Minibinder design against a Bacteroidota DUF6036 domain-containing protein

Target sequence: MDISSEDVLQLLRSLNEHQVKYLLVGGMAGVVHGHIRTTLDMDLWIGNTHENTEAFVGALLDNEVIGAELLRTMPLIFDWTSVRFGKSGFEFDLGHSLKAFAATDFEQCHNRALIADYDGVPFRIIQLHDLIIEKKATARKKDLADLEELQRIWEEQERS

Starting binder: MEELLKKAEELLEEALAAKSKEEKQRLINQIREVFREIHKEQDEAGLGNAPRVYPKGYENMNQ

Modelled complex:
């Protein structure tokens, strides 16, 4: 998390204040687990209950995000919805499902997620093994390179 | 701006109810066009950097 740290911190604080259930996934989740690469993207897997959707919309409304109310429907139509957040041009993507995980899998993945800390602000991150499963399902060239490194990290964790 | 956001909301609801792939894709294209109009209106008002929501794939905003 290296772009616009103030805006990222504000997003994370707002998600915590509204008790939004989400998971950091994608390339940034790999970086948090120790995969060294440059990434500009922040990807969030958001729980797809009515209560959680209203909490998420509320968090974005508190931050004056234009069109936040459309998040009640847009993620049901588009695989990924983008949000420009804050003053720095920071953007993140969100969705209710991944390639390997349907929306109904969110609660189980959320229950086994890790909690990490960014400058004193806690946030939730997809478990490394689940991230590996997702990378296998995505099957893009860059995902294959990420996959090799993440598998190596996982094997080291299993030995400790 | 509010009229465009309401139009986007209506089109999203229609896309959820669509009965065929072709109808849904046509509505998706219309939704993307509405977001192009929203972004144009924001740019003309000097609000191009304002926080906002949009469908992924509407992107020459990347850094």
């Amino acid at each position: 998390m290296d772009i616009s740290s103030e805006d990222v911190l504000q997003l994370l604080r707002s998600l915590n204040e509204h008790q939004v259930k989400y998971l950091l996934v994608g390339g940034m989740a790999g970086v948090v687990h120790g995969h060294i690469r440059t990434t500009l993207d922040m990807d969030l897997w958001i729980g797809n209950t009515h209560e959680n959707t209203e909490a998420f919309v509320g968090a974005l409304l508190d931050n004056e995000v234009i069109g936040a109310e459309l998040l009640r429907t847009m993620p049901l139509i588009f695989d990924w919805t983008s949000v420009r957040f804050g003053k720095s041009g920071f953007e993140f993507d969100l969705g209710h499902s991944l390639k390997a995980f349907a929306a109904t899998d969110f609660e189980q993945c959320h229950n086994r997620a890790l909690i990490a800390d960014y400058d004193g602000v806690p946030f939730r991150i997809i478990q490394l093994h689940d991230l590996i499963i997702e990378k296998k399902a995505t099957a893009r060239k860059k995902d294959l390179a990420d996959l090799e490194e993440l598998q190596r990290i996982w094997e080291e964790q299993e030995r400790s | 701006m509010e009229e465009l956001l309401k139009k986007a909301e209506e089109l999203l609801e229609e896309a959820l109810a669509a009965k065929s792939k072709e109808e849904k894709q046509r509505l998706i294209n219309q939704i993307r066009e509405v977001f192009r109009e929203i972004h144009k209106e924001q740019d003309e008002a000097g609000l191009g950097n304002a926080p906002r929501v949009y469908p992924k794939g509407y992107e020459n905003m990347n850094q």

All structures and outcomes described here are computational predictions, evaluated at the binding interface, rather than measurements.

The first trial, Y54F, leaves the modelled interaction about as strong as in the starting design. Tyr54, on the binder's strand, makes a backbone hydrogen bond with the target's Ser82, lies against Ser82 and Glu91, and hydrogen-bonds to Glu91. Phenylalanine lacks the hydroxyl and loses only the Glu91 bond, which suggests that this bond adds little. The starting design remains the template, the best design so far, on which the next replacement is made.

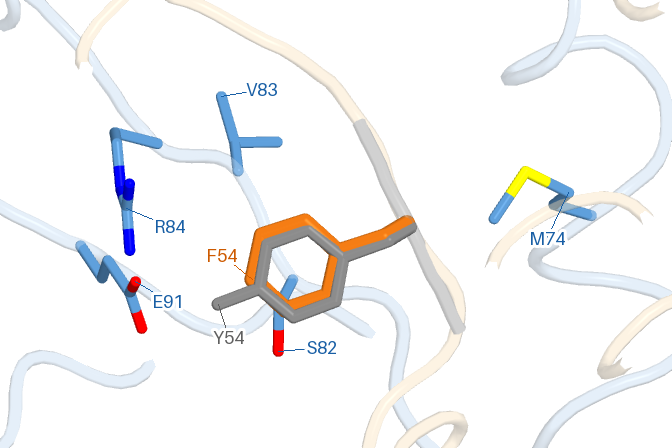
Y54F beside the target's Ser82, Arg84 and Glu91, with the old side chain in gray, the new one in orange and target residues in blue. The close-ups each come from a single predicted structure, whose polar contacts are dashed; only those that persist from model to model count as bonds in the text.

A15L gives a poorer predicted binder. In the binder's first helix, Leu15 touches the target's Ile77 just as alanine does, but in the second helix Ile28 loses Ile77 and Phe78, and Ile31 loses Phe78. New contacts from the binder's Ala8 to Leu70 and Tyr58 to Phe78 apparently do not compensate. The larger side chain may push the second helix away from this hydrophobic patch, and Ala15 stays.

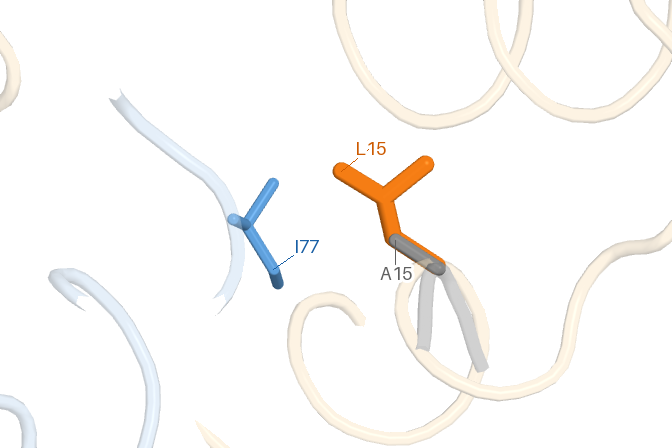
A15L and the target's Ile77.

With Q42A, the modelled interaction gets stronger. Gln42, in the second helix, only grazes the target's Ile66, and alanine makes no lasting contact at all. The gains appear on the binder's strand, where Arg52 now meets the target's Ile66 and Val53 meets Leu70. Removing a polar side chain from beside a hydrophobic residue may let the strand settle more closely. This design becomes the template.

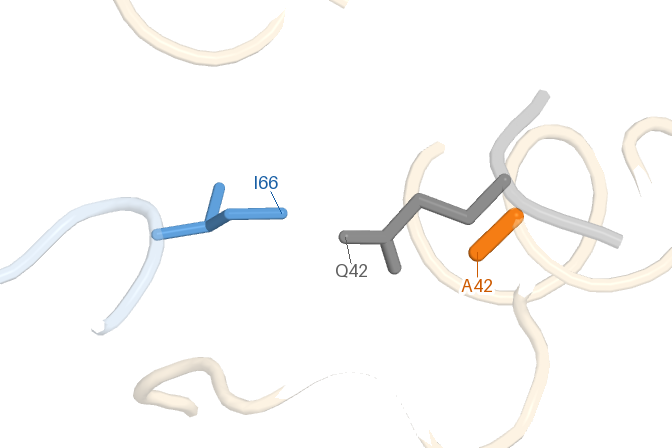
Q42A near the target's Ile66.

I28K is predicted to be tolerated, with no clear gain or loss. Lysine at this second-helix position rests against the target's Ile77 and Phe78, as isoleucine does. Its long hydrocarbon stem can probably cover the patch while the charged tip stays in water. The template is unchanged.

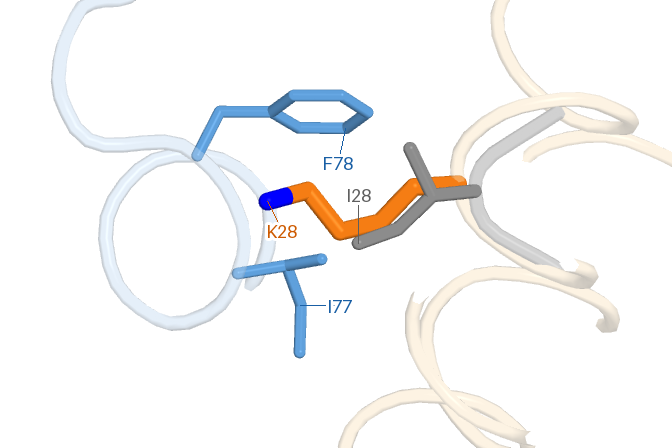
I28K with the target's Ile77 and Phe78.

L5Y+A8F+A15W+L16D, all in the first helix, is predicted to be severely damaging. Tyr5 gives up leucine's contact with the target's Ile66, lying instead against Glu69 and Leu70 and hydrogen-bonding to Glu69 and the Gly67 backbone. Phe8 reaches Leu70 and Met74, and Trp15 adds Leu76 to its Ile77 contact. However, Asp16 drops leucine's hold on Leu76 and Ile77, the binder's Glu9 loses Leu70, and its Leu12 trades Leu70 and Met74 for Thr73. Bulky rings may displace the helix, and aspartate is a poor match for a hydrophobic surface, but their effects cannot be separated. The set is discarded.

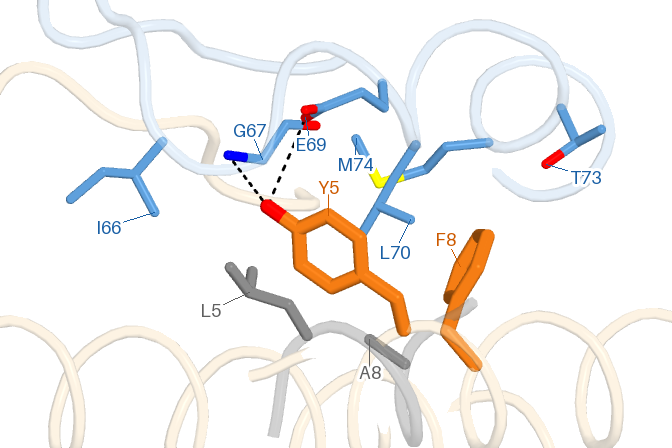
L5Y+A8F beside the target's Ile66, Gly67, Glu69, Leu70 and Met74.

The next trial, L5F+A15L+F35L+A50L, yields a much poorer predicted binder and is also dropped. In the template, the binder's Leu5 touches the target's Ile66, Ala15 touches Ile77, Phe35 covers Leu70 and Met74, and the loop residue Ala50 brushes Ile66 and Arg84. The variant cannot be placed reliably on the target, so its contacts offer no explanation. A15L is already computed to be unfavorable alone, but the other replacements may contribute.

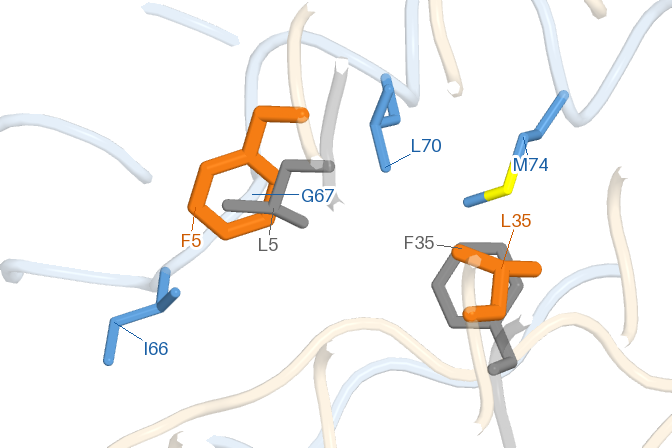
L5F+F35L with the target's Ile66, Leu70 and Met74.

I31V makes little difference to the modelled interaction. Valine is one carbon smaller than isoleucine but still reaches the target's Phe78 from the second helix, so either branched side chain seems adequate. The template keeps Ile31.

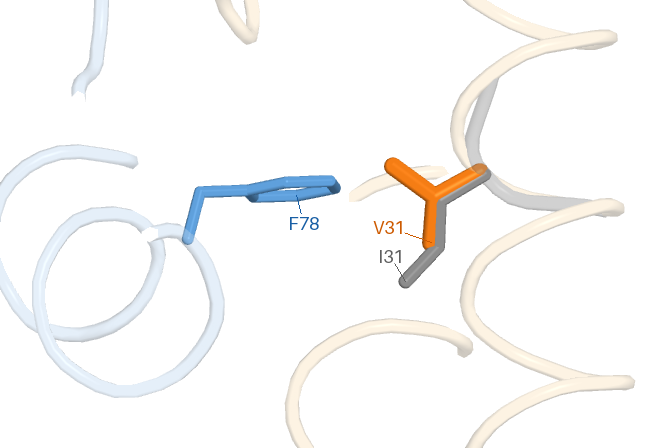
I31V against the target's Phe78.

A8E+I28M+R32Y+A50L is computed to be strongly unfavorable. Glu8 and Leu50 make fuller contact than the alanines they replace, with the target's Leu70 and Ile66 respectively. Met28 keeps Ile77 and Phe78, Tyr32 keeps Phe78, and the binder's Val53 switches from Leu70 to Met74. These contacts do not account for so large a decline, although a carboxylate beside Leu70 or a crowded loop could play a part. None of the replacements is kept.

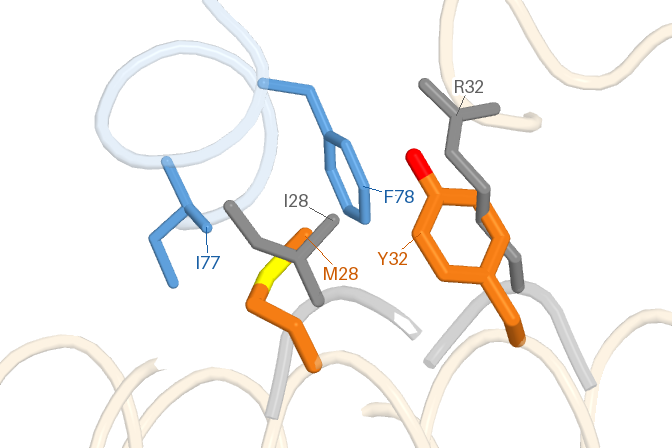
I28M+R32Y beside the target's Ile77 and Phe78.

Y54F, tried again on the template that carries Ala42, is predicted to be advantageous. Phe54 preserves the backbone hydrogen bond and side-chain contact with the target's Ser82 and again gives up the bond to Glu91. No new contact explains the gain. Since the same replacement is neutral in the starting design, its value seems to depend on the surrounding binder. Phe54 joins the template.

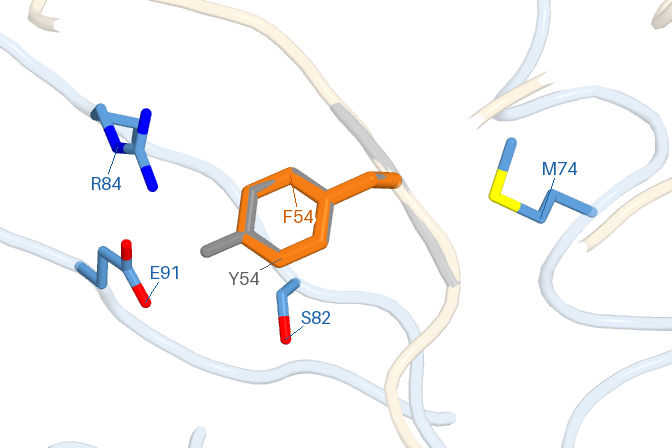
Y54F with the target's Ser82, Arg84 and Glu91.

With L12Y+I28K+I31L+N49V, the modelled interaction gets much weaker. The binder shifts on the target, and Tyr12 exchanges leucine's Leu70 contact for Thr73, hydrogen-bonding to the backbone of Thr73 and Met74. In the loop, Val49 touches the target's Ile66 and pairs with the Arg84 backbone, where asparagine makes only glancing contacts. The binder's Asp43 also gains a salt bridge to Arg84. Meanwhile Lys28, Leu31 and Arg32 all lose the target's Phe78, and Ala15 loses Ile77. The new polar bonds apparently cannot make up for uncovering this hydrophobic patch, and the template stands.

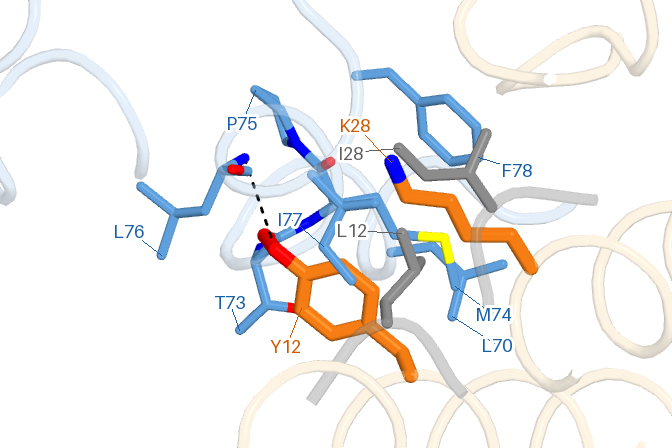
L12Y+I28K with the target's Leu70, Thr73, Met74, Ile77 and Phe78.

I28K+V34T+A42L+R52I produces a better predicted binder. On the strand, Arg52 holds a positive charge close to the target's Arg84. Isoleucine removes that charge, keeps the Ile66 contact and the backbone bond to Arg84, and also lies against Arg84. The binder's Ala50 gains a backbone hydrogen bond to Arg84, and Val53 moves from Leu70 to Met74. In the second helix, Lys28 retains Ile77 and Phe78, Leu42 lightly touches Ile66 and Arg84, and Thr34, like valine, stays clear of the target. Relief of charge repulsion is a plausible cause, though R52I is not tested alone. The whole set passes into the template.

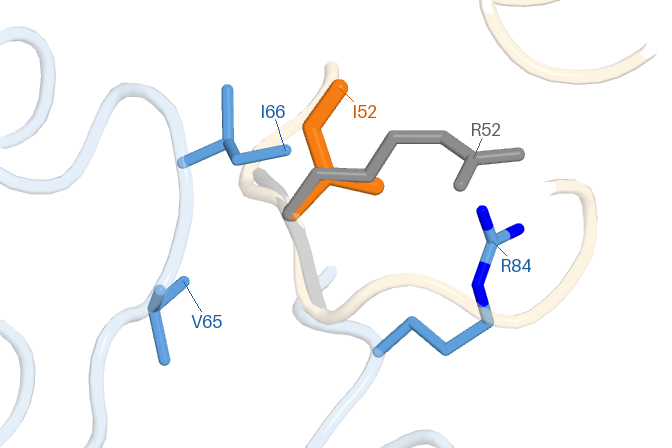
R52I beside the target's Val65, Ile66 and Arg84.

L16M is computed to be roughly neutral. Methionine keeps leucine's contacts with the target's Leu76 and Ile77 but not Thr73, and the binder's Phe35 loses Leu70. A flexible hydrophobic side chain seems to serve about as well at this first-helix position, and Leu16 remains.

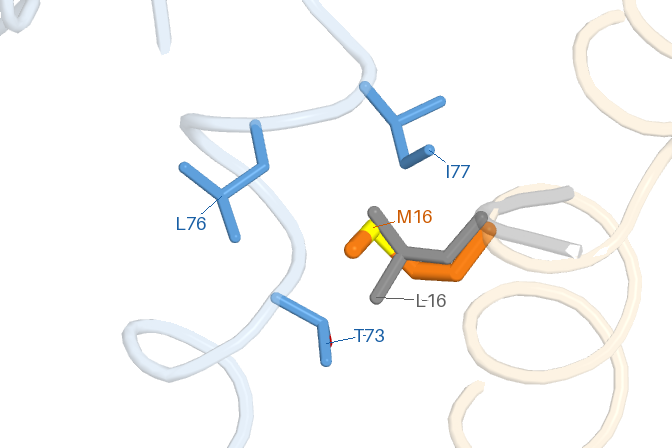
L16M with the target's Thr73, Leu76 and Ile77.

L12Y+H39Q+L42I+I52T weakens the modelled interaction sharply. Tyr12 gains the target's Phe78 but loses Leu70, while Ile42 sits more firmly on Ile66 than leucine does. Gln39 hydrogen-bonds to the target's Arg84, which histidine only skims. Thr52 also bonds to Arg84 but lacks isoleucine's nonpolar contact with it, and the binder's Gly48 loses its backbone bond to that residue. Hydrogen bonds to an arginine that water can already satisfy may be worth less than the contacts given up. The set is not carried forward.

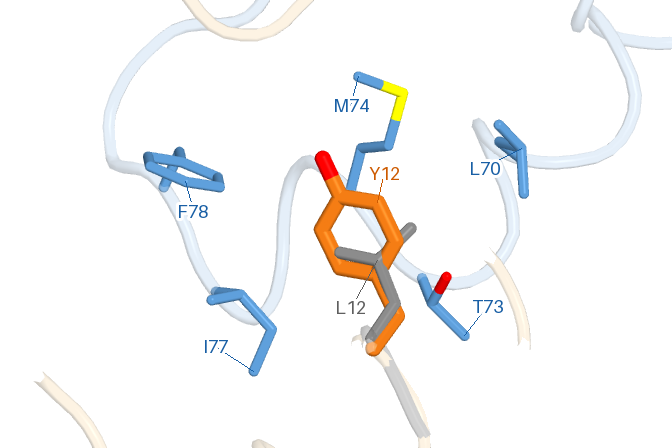
L12Y among the target's Leu70, Thr73, Met74, Ile77 and Phe78.

E13Y is predicted to be tolerated without benefit. Glu13, in the first helix, hardly reaches the target's Thr73, whereas tyrosine rests against it. Covering this small polar residue seems to add little, and the template keeps glutamate.

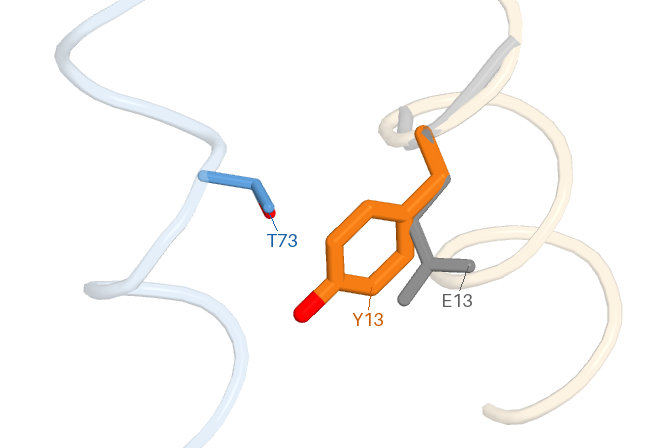
E13Y next to the target's Thr73.

L12Y on its own is computed to be unfavorable. Leu12 spans the target's Leu70, Thr73, Met74 and Ile77. Tyrosine reaches Phe78 at the expense of Leu70, and the binder's Phe35 loses Leu70 as well. Every Tyr12 variant gives up this position's Leu70 contact, suggesting that the long, flat ring fits the site less well than leucine. Leu12 is retained.

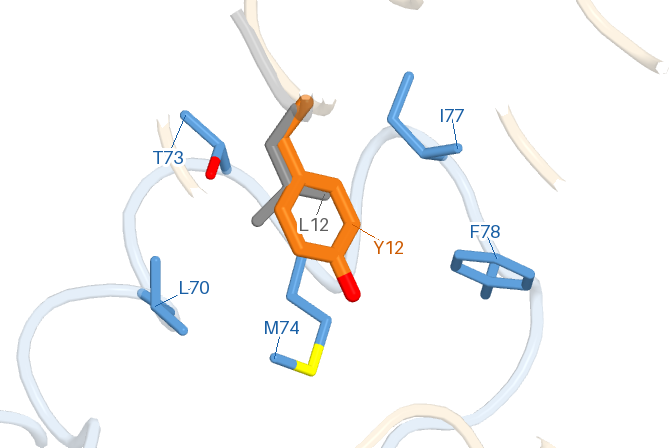
L12Y alone, with the target's Leu70, Thr73, Met74, Ile77 and Phe78.

E9M+L16V+A50I+V53T is predicted to be damaging. Met9 keeps glutamate's contact with the target's Leu70, and Val16 keeps Thr73, Leu76 and Ile77. Ile50 touches Ile66 but loses alanine's backbone bond to Arg84. Thr53 still pairs with the Ile66 backbone and gains a hydrogen bond to the Ser82 backbone, yet loses valine's contacts with Leu71 and Met74. The binder's Phe35 again leaves Leu70. A hydroxyl in the hydrophobic site of Val53 is one likely cost, though it is not isolated, and the template is unchanged.

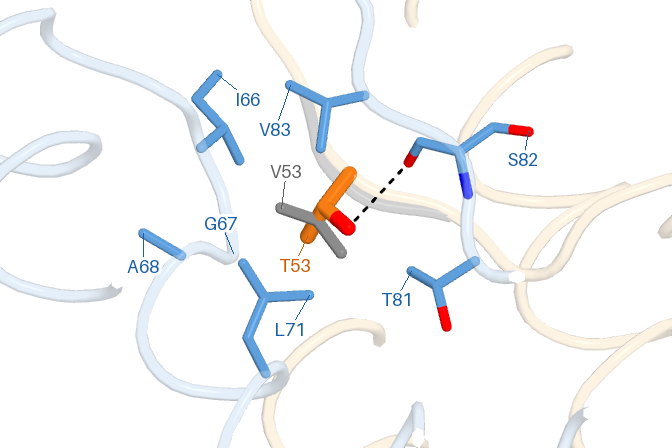
V53T with the target's Ile66, Gly67, Leu71 and Ser82.

The best design overall is the one obtained with I28K+V34T+A42L+R52I. It differs from the start by I28K+V34T+Q42L+R52I+Y54F and is a far better predicted binder, with a confidently modelled interface.

Final binder: MEELLKKAEELLEEALAAKSKEEKQRLKNQIRETFREIHKELDEAGLGNAPIVFPKGYENMNQ

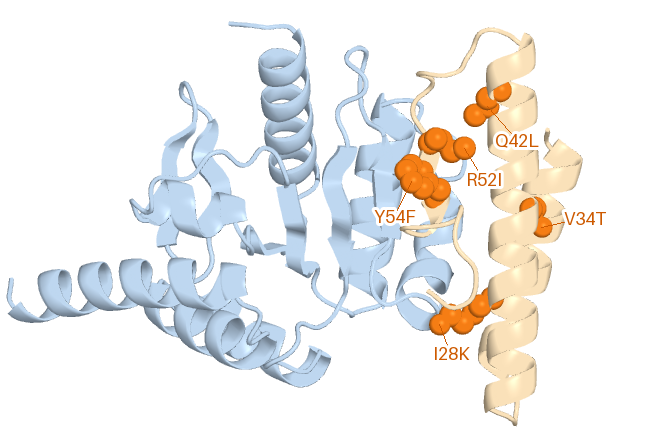
The final complex, with the target in pale blue, the binder in pale orange and side chains that differ from the start as orange spheres.

The predictions favor a binder that covers the target's hydrophobic Leu70, Met74, Leu76, Ile77 and Phe78 with closely fitting helices. In the first helix, this means leucine at position 12, a small residue at 15, and leucine or methionine at 16. In the second, Phe35 covers Leu70 and Met74, while Phe78 is met by isoleucine or lysine at 28, isoleucine or valine at 31, and Arg32.

The binder's loop and strand supply the rest through backbone hydrogen bonds: Pro51 and Val53 to the target's Ile66, Gly48, Ala50 and Ile52 to Arg84, Phe54 to Ser82, and Lys56 to Trp80. Lys56 also forms a salt bridge with the target's Asp93, and Pro55 touches Met74 and Phe78, although neither position is varied. The favored designs have alanine or leucine at 42 and phenylalanine at 54, and the best has nonpolar residues at both 52 and 53.

The clearest replacements to avoid are tyrosine at 12 and leucine at 15. Bulky residues at 50, aspartate at 16 and threonine at 52 or 53 are also suspect, but appear only in combinations. Overall, the predictions favor keeping the hydrophobic patch covered and the strand paired over adding side-chain hydrogen bonds.